# Reading a minibinder's interface with shikimate kinase

Target, shikimate kinase from Actinomycetota: MSRPDLVLVGIPGAGKSTVAALVAQSLGVPVVEVDDLVEAELGAPADEVFADGETLYREVEERVSLAALQGPGVVALASGAVESALVRDALAGLPVAWLRTSVASATRRLGMNSFGMEALVAIRNRMDAMLAQRAPCYAAVATLVVDTDRLSASQVASAVLQQGAVQ

Starting minibinder, 82 residues: STPRERKRHLRALARLERRTRGLNPEQKRRAAVRFLEESLRLARDPEDRRFIRRLLRTAKSGKGFDFEDFRLIFRIYFAFPN

This is the structural model for those sequences.
Amino acid sequence: MSRPDLVLVGIPGAGKSTVAALVAQSLGVPVVEVDDLVEAELGAPADEVFADGETLYREVEERVSLAALQGPGVVALASGAVESALVRDALAGLPVAWLRTSVASATRRLGMNSFGMEALVAIRNRMDAMLAQRAPCYAAVATLVVDTDRLSASQVASAVLQQGAVQ
Amino acid sequence: STPRERKRHLRALARLERRTRGLNPEQKRRAAVRFLEESLRLARDPEDRRFIRRLLRTAKSGKGFDFEDFRLIFRIYFAFPN
């Protein structure tokens, strides 16, 4: 079957990478880290031949996400990929878990305290805007929602496995 | 900052990741310092400059610095303007 066993969506700091690894290990399937694949493409010498760059990040993100959704494994989807109608269409009928995390918890998990109050405020403001923009998209595609603020990555992975991500 | 400026910072960040694959944490921290110094020299927006200076301070000290966290924080800042 050339389709994901599970897709994880959510903002940065939601724990998608760690949870994906735990679930994939339990299921004996690969992990696909879409954010890493996007960064690899953006850093390649061939990015010099892309258009003006205004849409570069979103174009690469969409293409890489669509490719990941054609294969097996636990896919940790790029946080912004759900803004693409094509990506949302490709998610239809797939098991999609939204790791729903507050901005406060996400910034804590990202260790933003160590970069000082100015950096923390700047990042929290941007993450608030990101969540406001993306939450409707996450809600629209999710077949399961796990509230993560008070759970460890292991507890989140267990909830995902129990609640039928692979059924 | 302008959309074009933000894209340049993001592309430079992706190149940093590629250049630092396989390096140990201290080597990655030093690479981050050089990257942030260059980013600061190029940045025009005062808010961007303050943000980069704060990251640079943490990277130089090494206290509380994690390379993957730094990359993610930098990306969030430039990908999601106010």

The binder starts with helices 3 and 4 against a largely helical stretch of the target, from L110 to R134, where hydrophobic F115 and I123 lie near charged R126. Binder helices 1 and 4 also reach a second patch, from target E39 to Y57.

All structures and outcomes here are computed, with no assay behind them. Each design is compared with the parent, the best sequence so far.

## 1. I76W

Q: If the I76W variant were made, would it lose grip on the target?

A: Yes, its grip is predicted to loosen. In the parent, I76 on helix 4 nestles among target P12, I123, R126, M127 and M130. With tryptophan there, the binder cannot be placed reliably, perhaps because the large ring overfills that space.

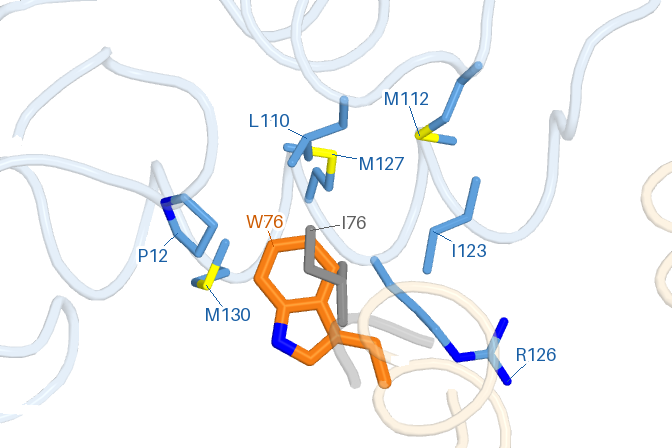
I76W, with the old side chain in gray, the new one in orange, and target residues including P12, I123 and M127 in blue. Here and below, any dashes link polar atoms that lie close in one sampled model; a bond that most other predictions lack is treated as absent in the text.

## 2. R71N

Q: How does predicted affinity change with R71N?

A: Predicted affinity holds steady. Binder R71, on helix 4, forms a salt bridge with target E39, while the shorter, neutral asparagine finds no lasting partner. That bridge appears dispensable, and the parent stays.

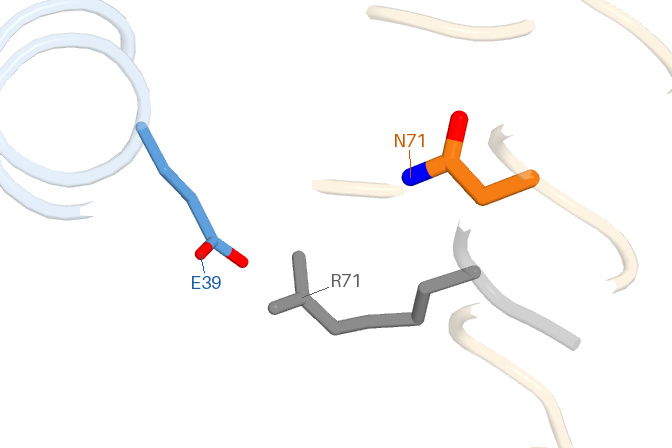
R71N beside target E39.

## 3. Y77Q+N82W

Q: Does Y77Q+N82W bind less or more avidly than the parent?

A: Far less avidly, by prediction. Y77 on binder helix 4 rests against target A122 and R126, and its backbone hydrogen-bonds to R126. The binder's terminal N82 only grazes target N125 and R126. The variant has no dependable placement. Losing one aromatic ring or adding the other could be responsible.

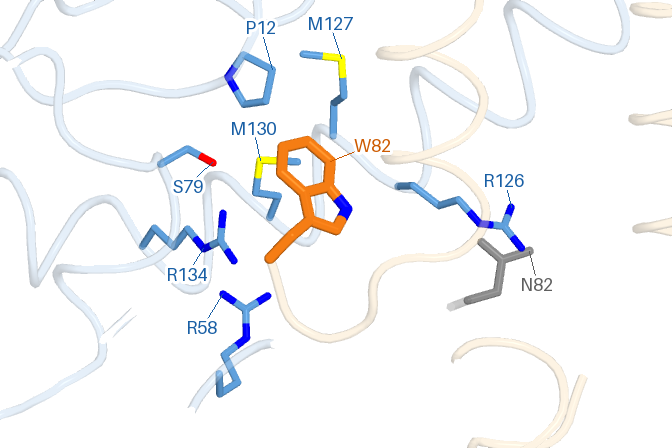
N82W laid onto the parent's pose, near target R126, M130 and R134.

## 4. R18K+L72K

Q: Would R18K+L72K be worth keeping for binding?

A: No, predicted binding declines. R18 on binder helix 1 hydrogen-bonds to the backbone of target G43, and L72 on helix 4 sits against target P12 and L110. How the variant docks is uncertain. A charge in leucine's hydrophobic niche is a plausible cost, but R18K may also contribute.

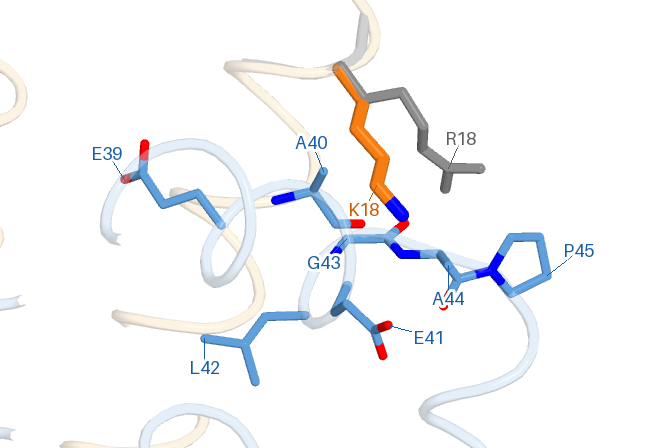
R18K laid onto the parent's pose, near target L42, G43 and A44.

## 5. R75F

Q: Were the binder to carry R75F, how would it fare?

A: It is expected to be on par with the parent. R75 on helix 4 pairs with target E39 and touches Y57, whereas phenylalanine meets target D47 and F50. The binder shifts, gaining helix 1 contacts but losing the salt bridge from its E47 to target R126. These changes may cancel, and the parent stays.

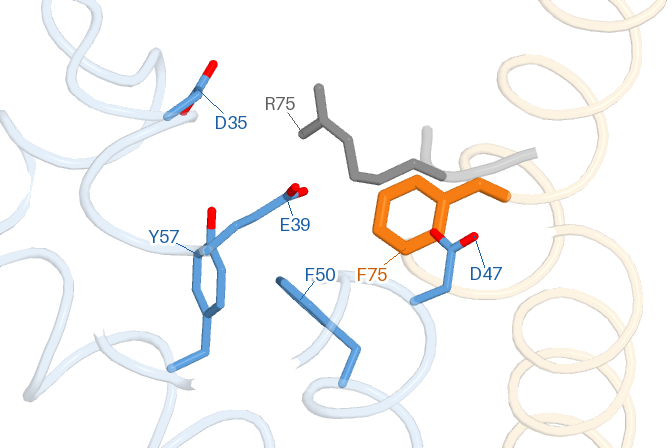
R75F among target E39, D47, F50 and Y57.

## 6. R54D

Q: Would the R54D variant lose grip on the target?

A: No, its predicted grip tightens. R54 on helix 3 only brushes target F115 and A119. Aspartate tucks against target G116, E118 and A119, hydrogen-bonding to the backbone of E118 and A119. A short carboxylate probably suits this spot because the start of a helix exposes backbone NH groups.

The binder also shifts, bringing its L10 onto target F50 and A51 and drawing its I76 away from target M127 and M130. This design becomes the parent.

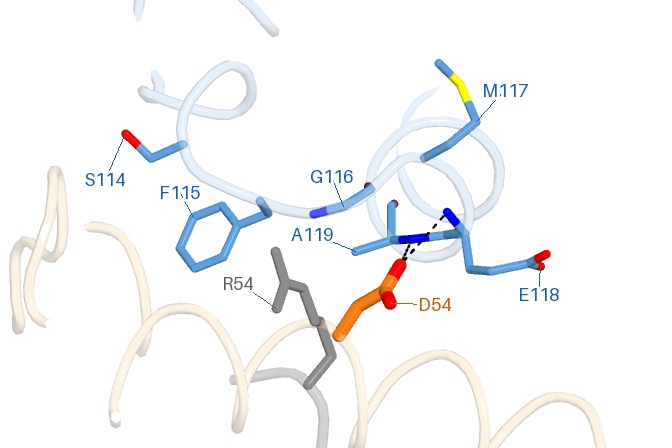
R54D beside the target stretch from S114 to A119.

## 7. N82Y

Q: What happens to predicted affinity with N82Y?

A: Predicted affinity stays about level. The binder's terminal asparagine now lies against target N125 and R126, while tyrosine merely skims target N125 and A129. The ring seems to find no useful seat and is not carried forward.

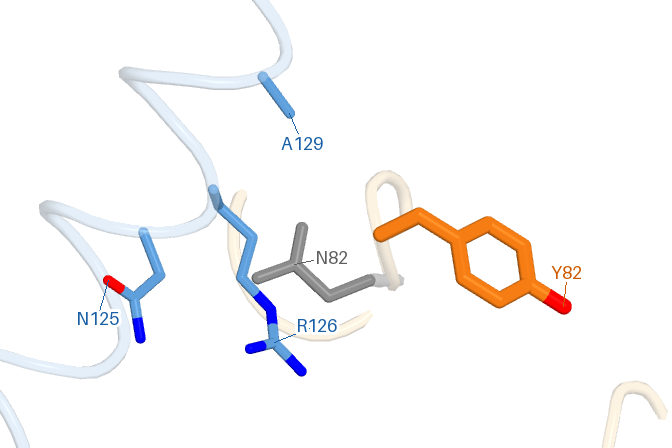
N82Y near target N125, R126 and A129.

## 8. L13G

Q: Is the L13G variant a less or more avid binder than the parent?

A: About equally avid, as modelled. L13 on helix 1 leans on target D47, which glycine hardly reaches. Binder L10 picks up contact with D47 and binder N82 gains a hydrogen bond to target R126, possibly compensating. The parent keeps leucine.

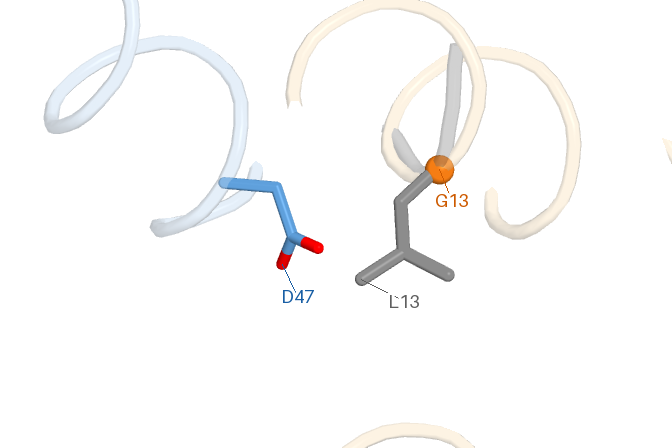
L13G beside target D47.

## 9. P81G

Q: If P81G were adopted, would it be worth keeping?

A: Not especially; predicted binding barely changes. In the binder's tail, proline and glycine alike only graze target R126. Some contacts fade elsewhere, including the hydrogen bond from binder G64 to target S114, at no evident cost. Proline's rigidity seems unimportant here.

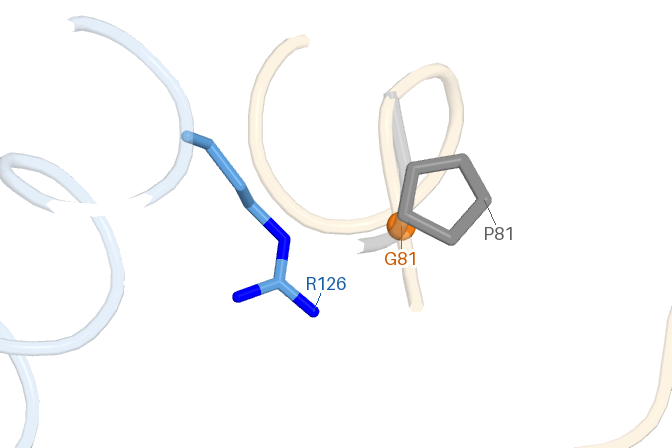
P81G beside target R126.

## 10. I73T+R75F

Q: How would a binder carrying I73T+R75F fare against the parent?

A: Far better, the prediction says. Both positions lie on helix 4. The smaller, more polar threonine keeps isoleucine's target partners, M112, F115 and I123. R75, which in this parent pairs with target D47, gives way to a ring lying against target A46, D47 and F50. Binder D69 also gains contact with target F115.

Aromatic packing may help, but R75F alone is neutral in design 5, on an earlier parent, and I73T is untested alone. The credit belongs to the pair, and both enter the parent.

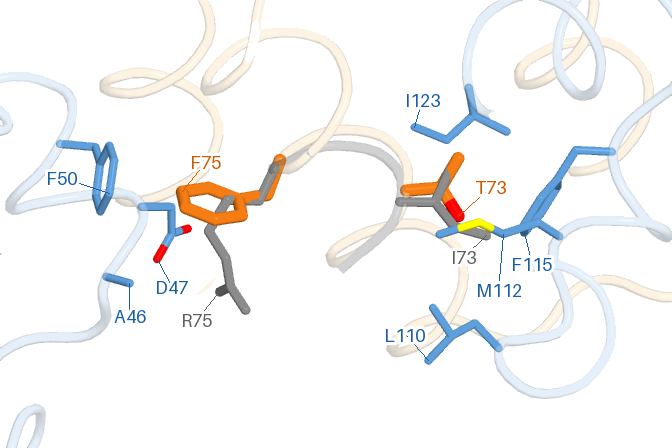
I73T+R75F with target residues including D47, F50, M112, F115 and I123.

## 11. D54R

Q: If D54R were made, would the binder lose grip?

A: Yes, its predicted grip loosens sharply. Arginine back on helix 3 touches target E118 but lacks aspartate's hydrogen bonds to the target backbone. The salt bridge from binder R50 to target E118 also disappears. Together with design 6, this suggests that the spot favors a short hydrogen-bond acceptor. D54 stays.

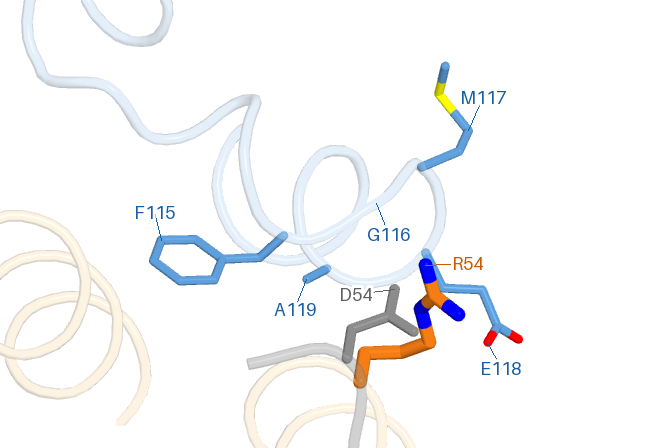
D54R beside target G116, E118 and A119.

## 12. F51Y+P81E

Q: What change in predicted affinity follows from F51Y+P81E?

A: Predicted affinity falls steeply. Either ring at position 51 on helix 3 touches target A119, and glutamate in the tail only brushes target R126 and A129. These local contacts explain little. Farther off, binder F65, D69 and F70 all lose contact with target F115, which may account for the drop, though neither substitution can be singled out.

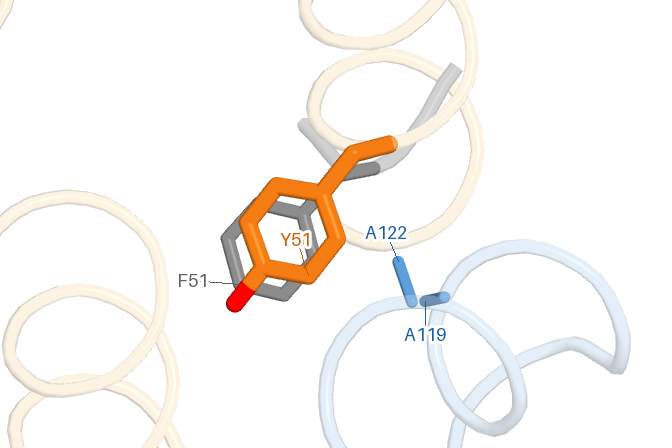
F51Y near target A119 and A122.

## 13. G64N

Q: Does the G64N variant bind less or more avidly?

A: It is predicted to bind about as avidly. This binder loop glycine sits just within reach of target S114, and with asparagine the binder's backbone hydrogen-bonds to that serine. As in design 9, the bond seems to matter little. The parent is unchanged.

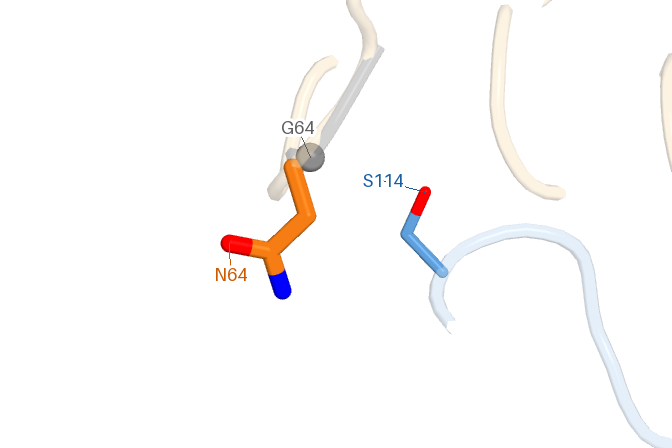
G64N beside target S114.

## 14. E17A

Q: Is E17A worth keeping for binding purposes?

A: Yes, predicted binding improves. E17 on helix 1 scarcely meets target P45, while alanine settles against target E48. Binder R21 takes over the salt bridge to E48 from binder R18, which now simply rests against it. Removing a negative charge near an acidic patch plausibly outweighs losses elsewhere, such as binder T58's hydrogen bond to target S114. E17A joins the parent.

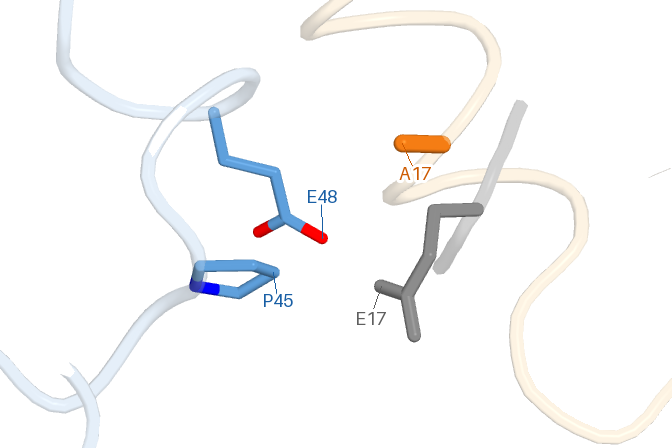
E17A near target P45 and E48.

## 15. D69V

Q: Were the binder to carry D69V, how would it compare?

A: It is predicted to roughly match the parent. D69 on helix 4 touches target F115, and valine extends that to target L110, G111 and M112. However, binder F65 leaves target F115 and binder T73 leaves target M112, so the packing may just be redistributed. The parent stays.

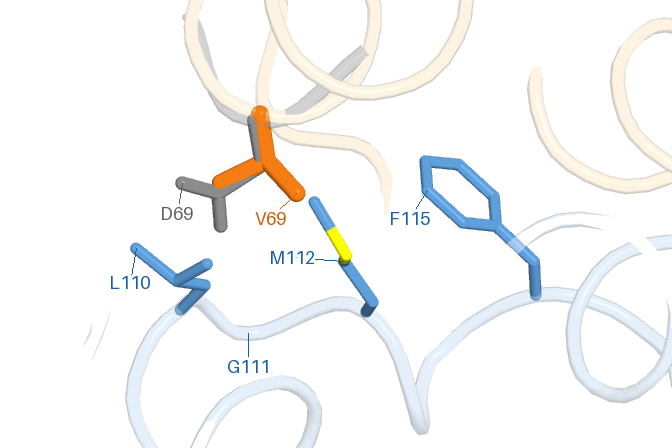
D69V among target L110, G111, M112 and F115.

## What this target wants

The best of the series is design 14, which carries E17A+R54D+I73T+R75F. It is predicted to bind far better than the start, with a confidently modelled interface.

Its sequence: STPRERKRHLRALARLARRTRGLNPEQKRRAAVRFLEESLRLARDPEDRRFIRDLLRTAKSGKGFDFEDFRLTFFIYFAFPN

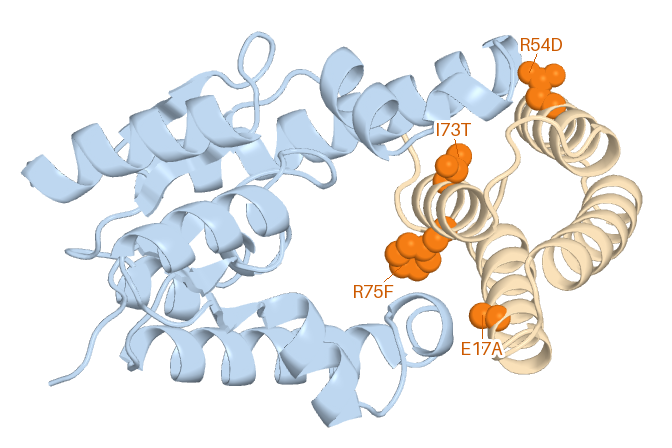
The final complex, with the target in pale blue, the binder in pale orange and the side chains that differ from the start as orange spheres.

The predictions favor a largely hydrophobic core. Binder L55, T58, F65, D69, F70 and T73 surround target F115, while binder F51, L72, I76 and Y77 cover the neighboring surface from target L110 to M127. Beside that core, the clearest single preference is aspartate at binder position 54, where it can accept hydrogen bonds from the backbone of target E118 and A119.

At the acidic second patch, the predictions favor a small, neutral side chain at binder position 17, and binder R11, R21 and R71 pair with target D52, E48 and D47. Phenylalanine at binder position 75, facing target F50, is favored together with threonine at 73.

They argue against arginine at binder position 54, tryptophan's bulk at 76, and the pairs Y77Q+N82W, R18K+L72K and F51Y+P81E, whose members remain untested alone. The single substitutions at binder positions 13, 64, 69, 71, 81 and 82 change little, even when they add contacts, so a new contact is no guarantee of tighter predicted binding.